The target is YchA, a bacterial protein, and the sequence used here may be just one domain of it.

Target sequence: MSFPYAGEWLTEDEIRAVLDAVHDAVRSICYQVAEDARRIRAALTTTGQTLLTRQTRRFRLVVKESDHPCWLDEDDENLPVVLDAIVNRGARFSSVEMYLVSDCIEHILSCGLACDVLRIPDEPPRRWFDRGVLREVVREARTEIRSMADALAKIRK

The site includes a helical stretch from His23 to Leu44, a loop from Trp71 to Glu74, and further helical residues between Leu79 and Asn88. The binder is an 84-residue minibinder with four helices.

Starting binder: SRDVLRSVAEIFVEFIESGDDDDEEDLLGLVADLFEAYEYVDDEEEKEVLKKLLDSFDEVVSSGSPEARYKFIYELLKFAAEIE

Backbone model:
């Protein structure tokens, strides 16, 4: 007996009360674990869905959920923050892919990947990608367009 | 050894998917299976994985904190994913 009655003889009623409290505590833990496990597993399971489509003058930006692996280390200081957001704020946690697609020919001009993305429903998607990744994706798309334009100019000569 | 870890991972997946009034027995059964696997497995690396899971569960019970609970769940999910 590790409860407040240590060092004394317990009555039958006191023994029953201790056993009931132990059962209640274990039962509560089991329900909490089961409920949270379902939420966390669902939030870590990717469906490949399109998260965002944005049209510009010359191309379409498409952002999709990716199944690229992204597991945090057990001692990562961000892990408690991520898991709390999943359970209490409806967050999702996954890798995310970005595509720049030409409108004219449905050609992928460039792509980028962000790992370990926490998506909270009320927060803006521009936080999903580092500025460096976004800049590189745009630069690669412009380079691809220039390469195609140069190739066309040679043919016309 | 690999078969033992796979069996534990499958039991965990079944626990998550059951979602009924057997949750108490299922979780206690899972923890008992982790304990038995720890004593059966001879490989030191596999034994260390199982010990971490058991220590995590002990923290859930002793602390009662949501953080300990989330960590335990995450470690089990990661374990199951890595066994695949």
């Amino acid at each position: 007996m590790s409860f407040p009655y240590a060092g004394e003889w317990l009555t039958e009623d006191e023994i029953r009360a201790v056993l009931d409290a132990v059962h209640d505590a274990v039962r509560s833990i089991c329900y909490q674990v089961a409920e949270d496990a379902r939420r966390i597993r669902a939030a870590l399971t990717t469906t490949g869905q399109t998260l965002l489509t944005r049209q510009t003058r010359r191309f379409r930006l498409v952002v999709k959920e990716s199944d690229h692996p992204c597991w945090l280390d057990e001692d990562d200081e961000n892990l408690p923050v991520v898991l709390d957001a999943i359970v209490n704020r409806g967050a999702r946690f996954s890798s995310v892919e970005m595509y720049l697609v030409s409108d004219c020919i449905e050609h992928i001009l460039s792509c980028g990947l962000a790992c370990d993305v926490l998506r909270i429903p009320d927060e803006p998607p521009r936080r999903w990608f580092d500025r460096g990744v976004l800049r590189e994706v745009v630069r690669e798309a412009r380079t691809e367009i220039r390469s195609m334009a140069d190739a066309l100019a040679k043919i016309r000569k | 050894s690999r078969d033992v870890l796979r069996s534990v991972a499958e039991i965990f997946v079944e626990f998550i998917e059951s979602g009924d009034d057997d949750d108490e027995e299922d979780l206690l059964g899972l923890v008992a299976d982790l304990f038995e696997a720890y004593e059966y497995v001879d490989d030191e690396e596999e034994k260390e994985v199982l010990k971490k899971l058991l220590d995590s569960f002990d923290e859930v019970v002793s602390s009662g904190s949501p953080e300990a609970r989330y960590k335990f769940i995450y470690e089990l999910l990661k374990f199951a994913a890595e066994i695949e």

All structures and binding outcomes here are computed, not measured. Each design mutates the baseline, the best binder so far, and is compared with it.

## Design 1: position 78

We mutate lysine 78 to asparagine in binder helix 4. The lysine contacts target Trp71, hydrogen-bonds to the Leu72 backbone and forms a salt bridge with Glu74. Predicted binding is essentially unchanged, and the baseline stays. Asn78 trades those contacts for a hydrogen bond to Glu74, suggesting that the salt bridge is dispensable.

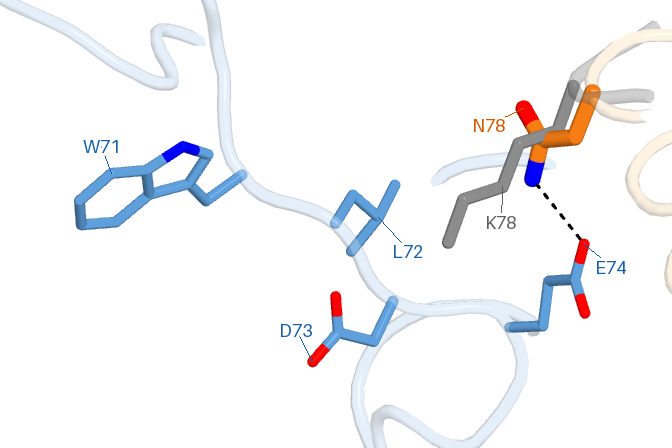
Lysine 78 to asparagine beside target Trp71, Leu72 and Glu74, with the old side chain gray, the new one orange and target residues blue. Each close-up shows one of several predicted models, with close polar atoms joined by dashes; the discussion ignores those that don't recur across predictions.

## Design 2: positions 24 and 73

This design changes glutamate 24 to glutamine and isoleucine 73 to lysine. Glu24, in helix 2, touches target Arg27 and Cys30, while Ile73, in helix 4, rests against Val33, Asp36, Ala37 and Ile40. The pair is predicted to weaken binding greatly and is dropped. No reliable bound arrangement emerges. Burying a lysine among mostly nonpolar residues could be costly, as could losing the negative charge near Arg27.

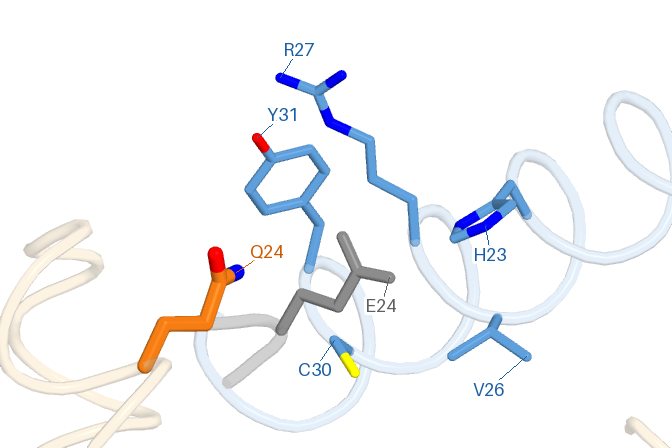
Glutamate 24 to glutamine, overlaid on the baseline pose, near target Val26, Arg27 and Cys30.

## Design 3: position 70

In helix 4, we mutate tyrosine 70 to phenylalanine. The tyrosine lies against target Asp36, Ile40, Leu83, Asp84 and Val87. The result is a far poorer predicted binder, with no dependable placement on the target, so Tyr70 stays. Only a hydroxyl has been removed, which suggests that the polar rim of this patch favors a ring with a polar tip.

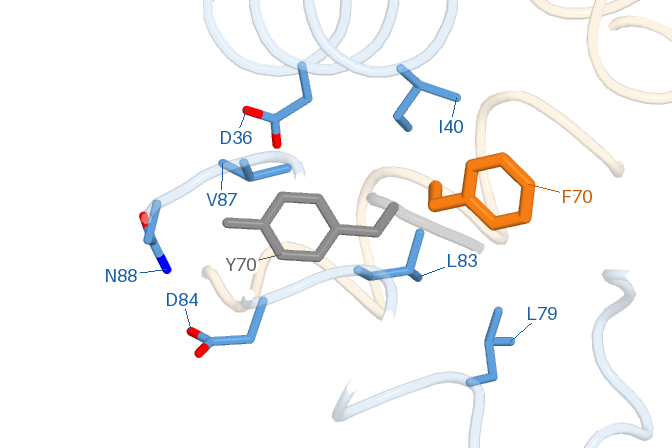
Tyrosine 70 to phenylalanine among target Asp36, Leu83, Asp84, Val87 and Asn88.

## Design 4: positions 24 and 28

Helix 2 receives two mutations, glutamate 24 to arginine and leucine 28 to aspartate. Glu24 meets target Arg27 and Cys30, and Leu28 meets Val26. Together they are predicted to weaken binding sharply, and neither is kept. The binder's position becomes uncertain. Arginine may repel target Arg27, and aspartate is a poor partner for valine, but their effects cannot be separated.

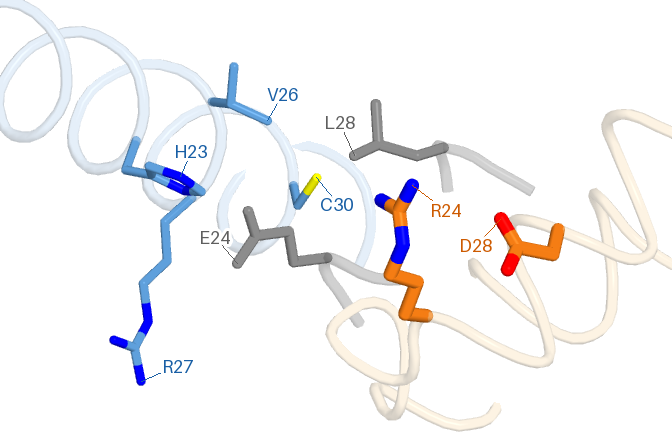
Glutamate 24 to arginine and leucine 28 to aspartate, overlaid on the baseline pose, near target Val26, Arg27 and Cys30.

## Design 5: position 74

We change tyrosine 74 to aspartate in helix 4. The tyrosine nestles among target Leu44, Trp71, Leu79 and Leu83 and hydrogen-bonds to the Leu72 backbone. This is a much poorer predicted binder and is set aside. No trustworthy complex is obtained, probably because a short, charged side chain neither fills a hydrophobic pocket nor gives up its water easily.

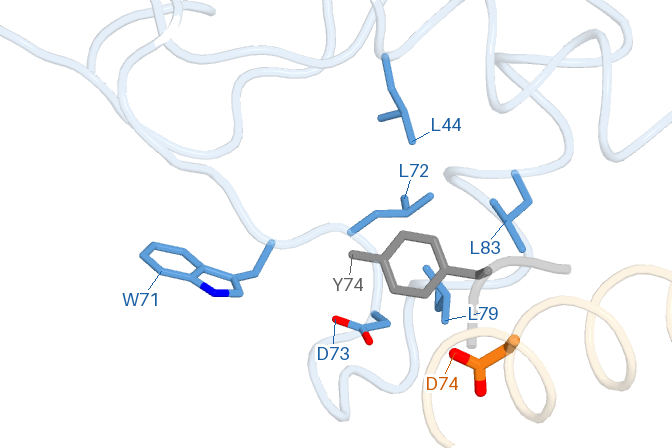
Tyrosine 74 to aspartate among target Leu44, Trp71, Leu72, Leu79 and Leu83.

## Design 6: position 71

The mutation is lysine 71 to arginine, in helix 4, where the lysine only grazes target Glu74 and Leu83. Predicted binding holds level, so Lys71 remains. The arginine hydrogen-bonds to the Glu74 backbone, while binder Lys78 loses its salt bridge to that residue. The gain and loss may simply cancel.

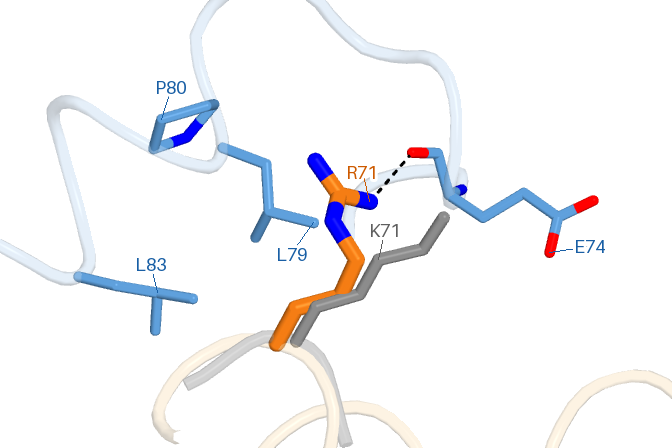
Lysine 71 to arginine near target Glu74, Leu79, Pro80 and Leu83.

## Design 7: position 17

In helix 1, we mutate glutamate 17 to aspartate. The glutamate forms a salt bridge with target Arg41. The mutation is predicted to strengthen binding, and this design becomes the baseline. Asp17 keeps the bridge, while elsewhere binder Lys52 reaches target Glu74 and Lys78 loses its bridge there. A shorter side chain may sacrifice less flexibility on pairing, though the contacts do not clearly explain the gain.

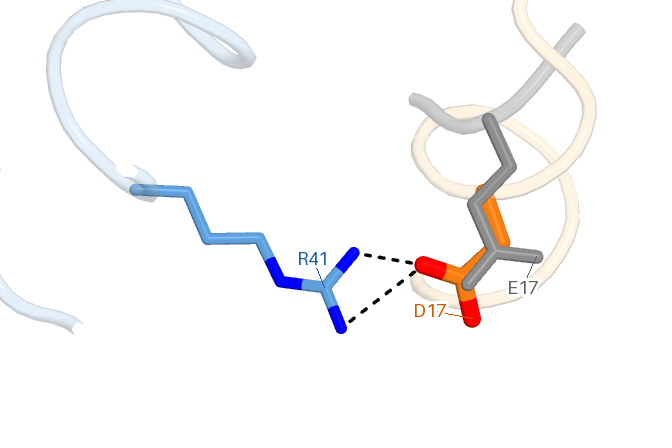
Glutamate 17 to aspartate beside target Arg41.

## Design 8: position 27

We change leucine 27 to threonine in helix 2. The leucine leans on target Cys30 and Val33. The design is a poorer predicted binder and is not kept. Thr27 touches the same residues, but being smaller and partly polar, it probably covers them less well. Threonine is also less comfortable in a helix.

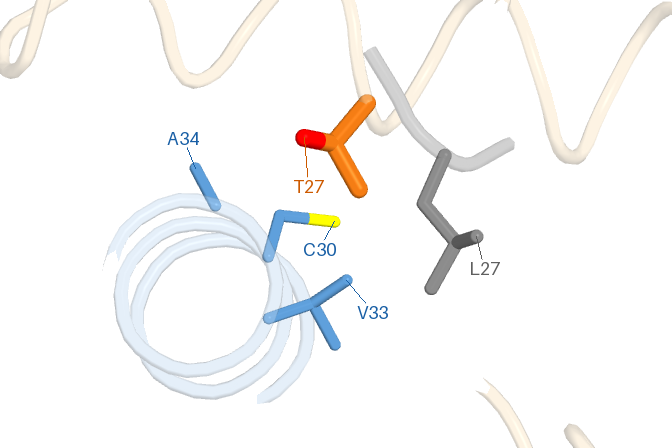
Leucine 27 to threonine facing target Cys30, Val33 and Ala34.

## Design 9: positions 23 and 73

Here we combine aspartate 23 to glutamine with isoleucine 73 to tyrosine. In this baseline, Asp23 of helix 2 just brushes target Tyr31, and Ile73 contacts Val33, Asp36, Ala37 and Ile40. The combination is predicted to weaken binding severely and is discarded. No convincing complex results. A bulky ring so close to the target helix may hold the proteins apart, although Gln23 could contribute.

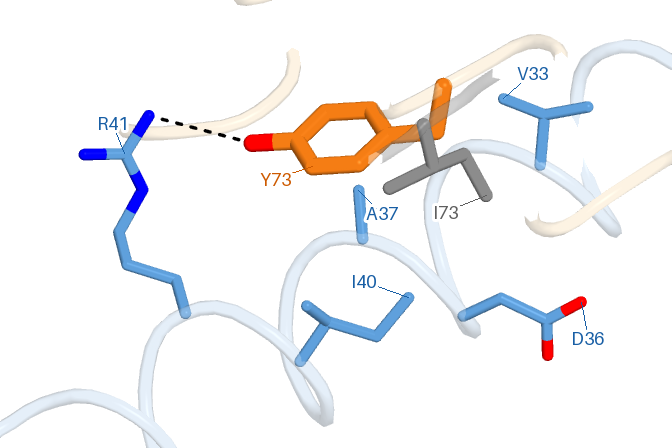
Isoleucine 73 to tyrosine against target Val33, Asp36, Ala37 and Ile40.

## Design 10: positions 28 and 73

We mutate leucine 28 to methionine and isoleucine 73 to alanine. Leu28 touches target Val26, and Ile73 spans Val33, Asp36, Ala37 and Ile40. This is a better predicted binder, and both mutations enter the baseline.

Met28 extends across His23, Val26 and Arg27. Ala73 touches only Asp36 and Ala37, but binder Phe12 and Leu77 now reach Ala37, and Phe72 meets Val33. A small residue at 73 may let its neighbors settle closer, which would fit the results with lysine and tyrosine. Neither mutation is tested alone, so the credit belongs to the pair.

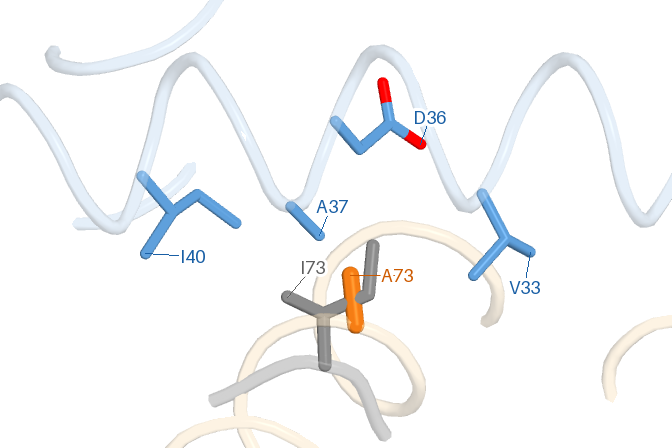
Isoleucine 73 to alanine against target Val33, Asp36, Ala37 and Ile40.

## Design 11: position 74

The mutation is tyrosine 74 to threonine. The tyrosine occupies the pocket of target Leu44, Trp71, Leu79 and Leu83 and bonds to the Leu72 backbone. The change is predicted to weaken binding, so Tyr74 stays. Threonine scarcely reaches Ile40, Leu72 and Leu83, and binder Leu77 and Ala81 lose touch with Trp71. The pocket is probably underfilled, though without the added cost of aspartate's charge.

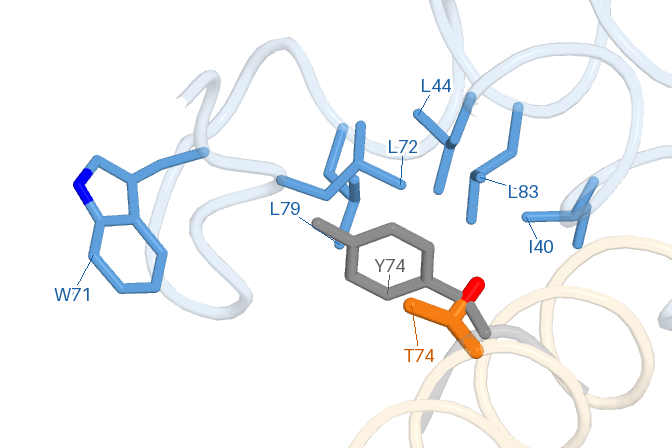
Tyrosine 74 to threonine among target Leu44, Trp71, Leu72, Leu79 and Leu83.

## Design 12: positions 74 and 75

This design pairs tyrosine 74 to glutamate with glutamate 75 to tyrosine. Binder Tyr74 fills its hydrophobic pocket, while Glu75 lies near the like charge of target Glu74. The outcome is a far poorer predicted binder, and the baseline stands. The new glutamate contacts Ile40, Trp71 and Leu83 but lacks the backbone hydrogen bond, and Tyr75 makes only glancing contact with target Glu74. Given the aspartate result, charge in the pocket likely outweighs any relief from repulsion.

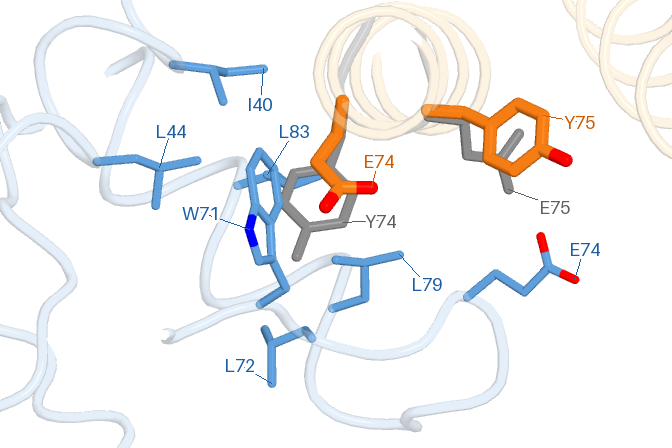
Tyrosine 74 to glutamate and glutamate 75 to tyrosine near target Ile40, Trp71, Glu74 and Leu83.

## Design 13: positions 70 and 77

In helix 4, we change tyrosine 70 to tryptophan and leucine 77 to methionine. Tyr70 contacts target Asp36, Leu83, Asp84 and Val87 and, in this baseline, hydrogen-bonds to Asn88. Leu77 sits among Ala37, Ile40, Arg41 and Trp71. The pair is predicted to weaken binding and is not adopted. Both replacements keep those neighbors, except that the bond to Asn88 disappears. As with phenylalanine, the missing hydroxyl is a plausible cause, though Met77 may share responsibility.

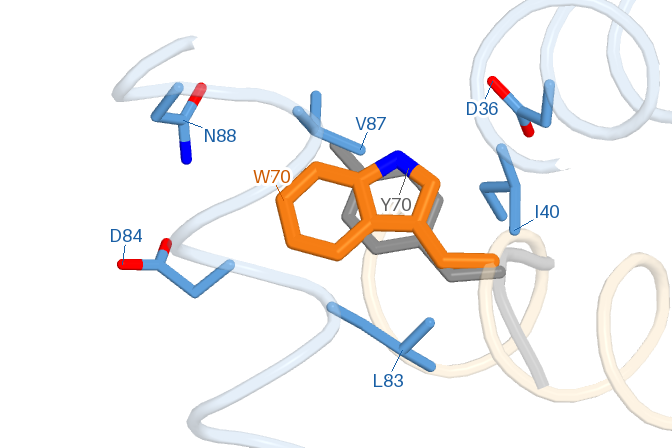
Tyrosine 70 to tryptophan among target Asp36, Leu83, Asp84, Val87 and Asn88.

## Design 14: position 27

We mutate leucine 27 to methionine. In the current baseline, the leucine touches only target Cys30. The design is a better predicted binder and takes over as the baseline. Met27 stretches across Cys30, Val33 and Ala34, and binder Phe15 trades its Ala34 contact for a backbone hydrogen bond with Arg38. Taken with threonine, this suggests that the position rewards nonpolar reach.

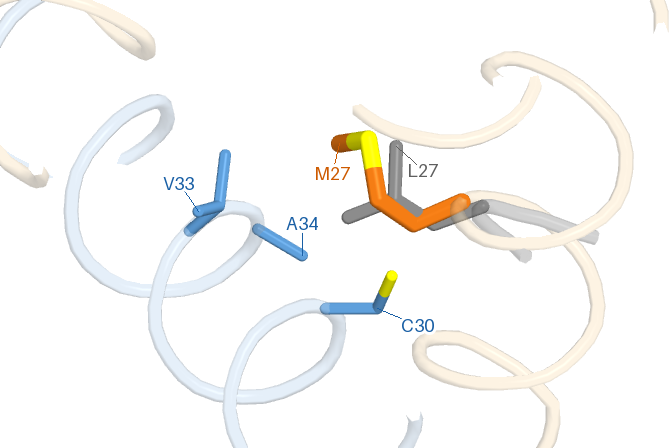
Leucine 27 to methionine facing target Cys30, Val33 and Ala34.

## Design 15: position 77

The mutation is leucine 77 to tyrosine, at a spot bordered by target Ala37, Ile40, Arg41 and Trp71. It is predicted to weaken binding greatly, and Leu77 is retained. The tyrosine keeps Arg41 and Trp71 and reaches Leu44 but leaves Ala37 and Ile40. Binder Phe15 also loses its bond with Arg38. The ring is probably too large for the leucine's recess and disturbs the surrounding fit.

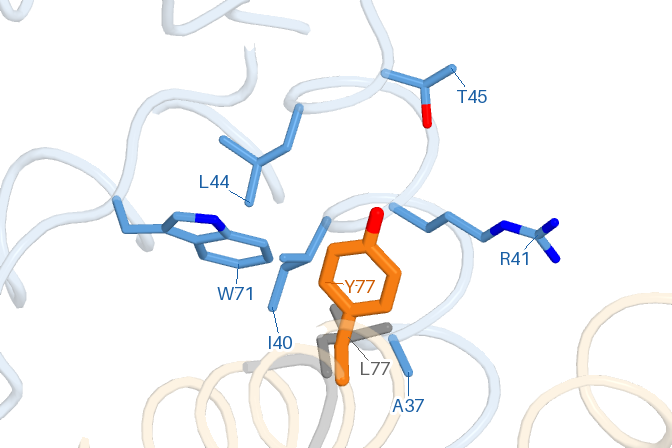
Leucine 77 to tyrosine among target Ala37, Ile40, Arg41, Leu44 and Trp71.

## Design 16: position 39

We change glutamate 39 to asparagine in helix 2, where the glutamate has no consistent contact with the target. Predicted binding is about the same, and the baseline stays. Asn39 also remains clear of the interface, which probably explains the indifference.

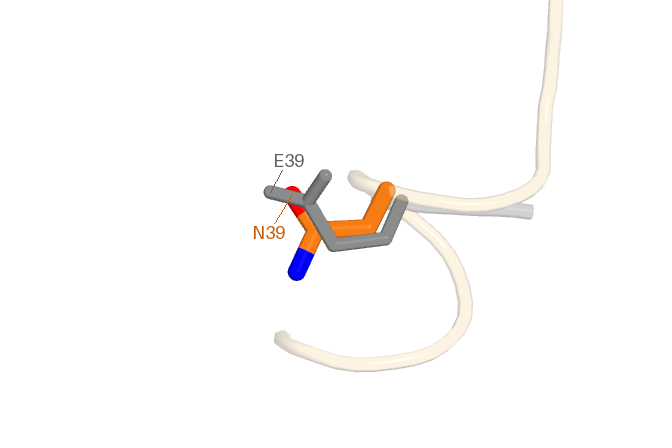
Glutamate 39 to asparagine, with no target residue near enough to be drawn.

## What the target favors

The best design overall is design 14, which carries Asp17, Met27, Met28 and Ala73. It is a far better predicted binder than the start, and its interface is modelled with confidence.

Final binder: SRDVLRSVAEIFVEFIDSGDDDDEEDMMGLVADLFEAYEYVDDEEEKEVLKKLLDSFDEVVSSGSPEARYKFAYELLKFAAEIE

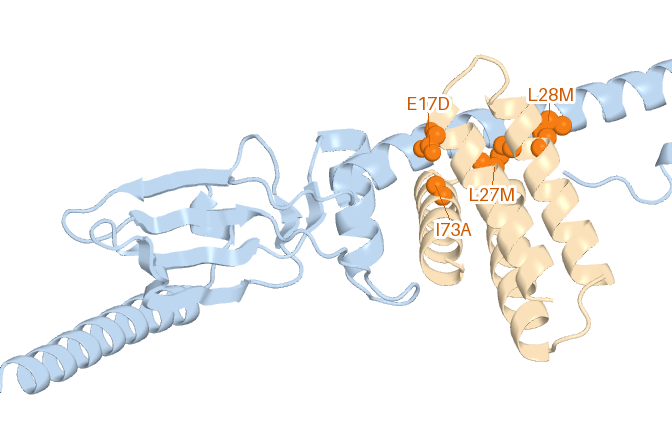
The final complex, with the target pale blue, the binder pale orange and side chains that differ from the start shown as orange spheres.

The predictions favor an interface anchored by binder helix 4. Tyr74 fills the pocket of target Leu44, Trp71, Leu79 and Leu83, and Tyr70 lies on Leu83 and Val87 while hydrogen-bonding to Asn88. Position 77 suits leucine, and 73 appears to suit a small residue opposite target Ala37. On helix 2, long nonpolar side chains are favored at 27 and probably 28, although Met28 and Ala73 are supported only as a pair.

Around this core, binder Asp17, Asp23 and Glu24 pair with target Arg41, Arg38 and Arg27, respectively, and binder Arg69 pairs with target Asp36. Binder positions 39, 71 and 78 tolerate the polar substitutions tried.

The predictions argue against small or charged residues at 74, losing the tyrosine hydroxyl at 70, a large ring at 77 and a short polar residue at 27. On the weaker evidence of paired mutations, they also disfavor bulk or charge at 73, aspartate at 28 and removing the acids at 23 and 24.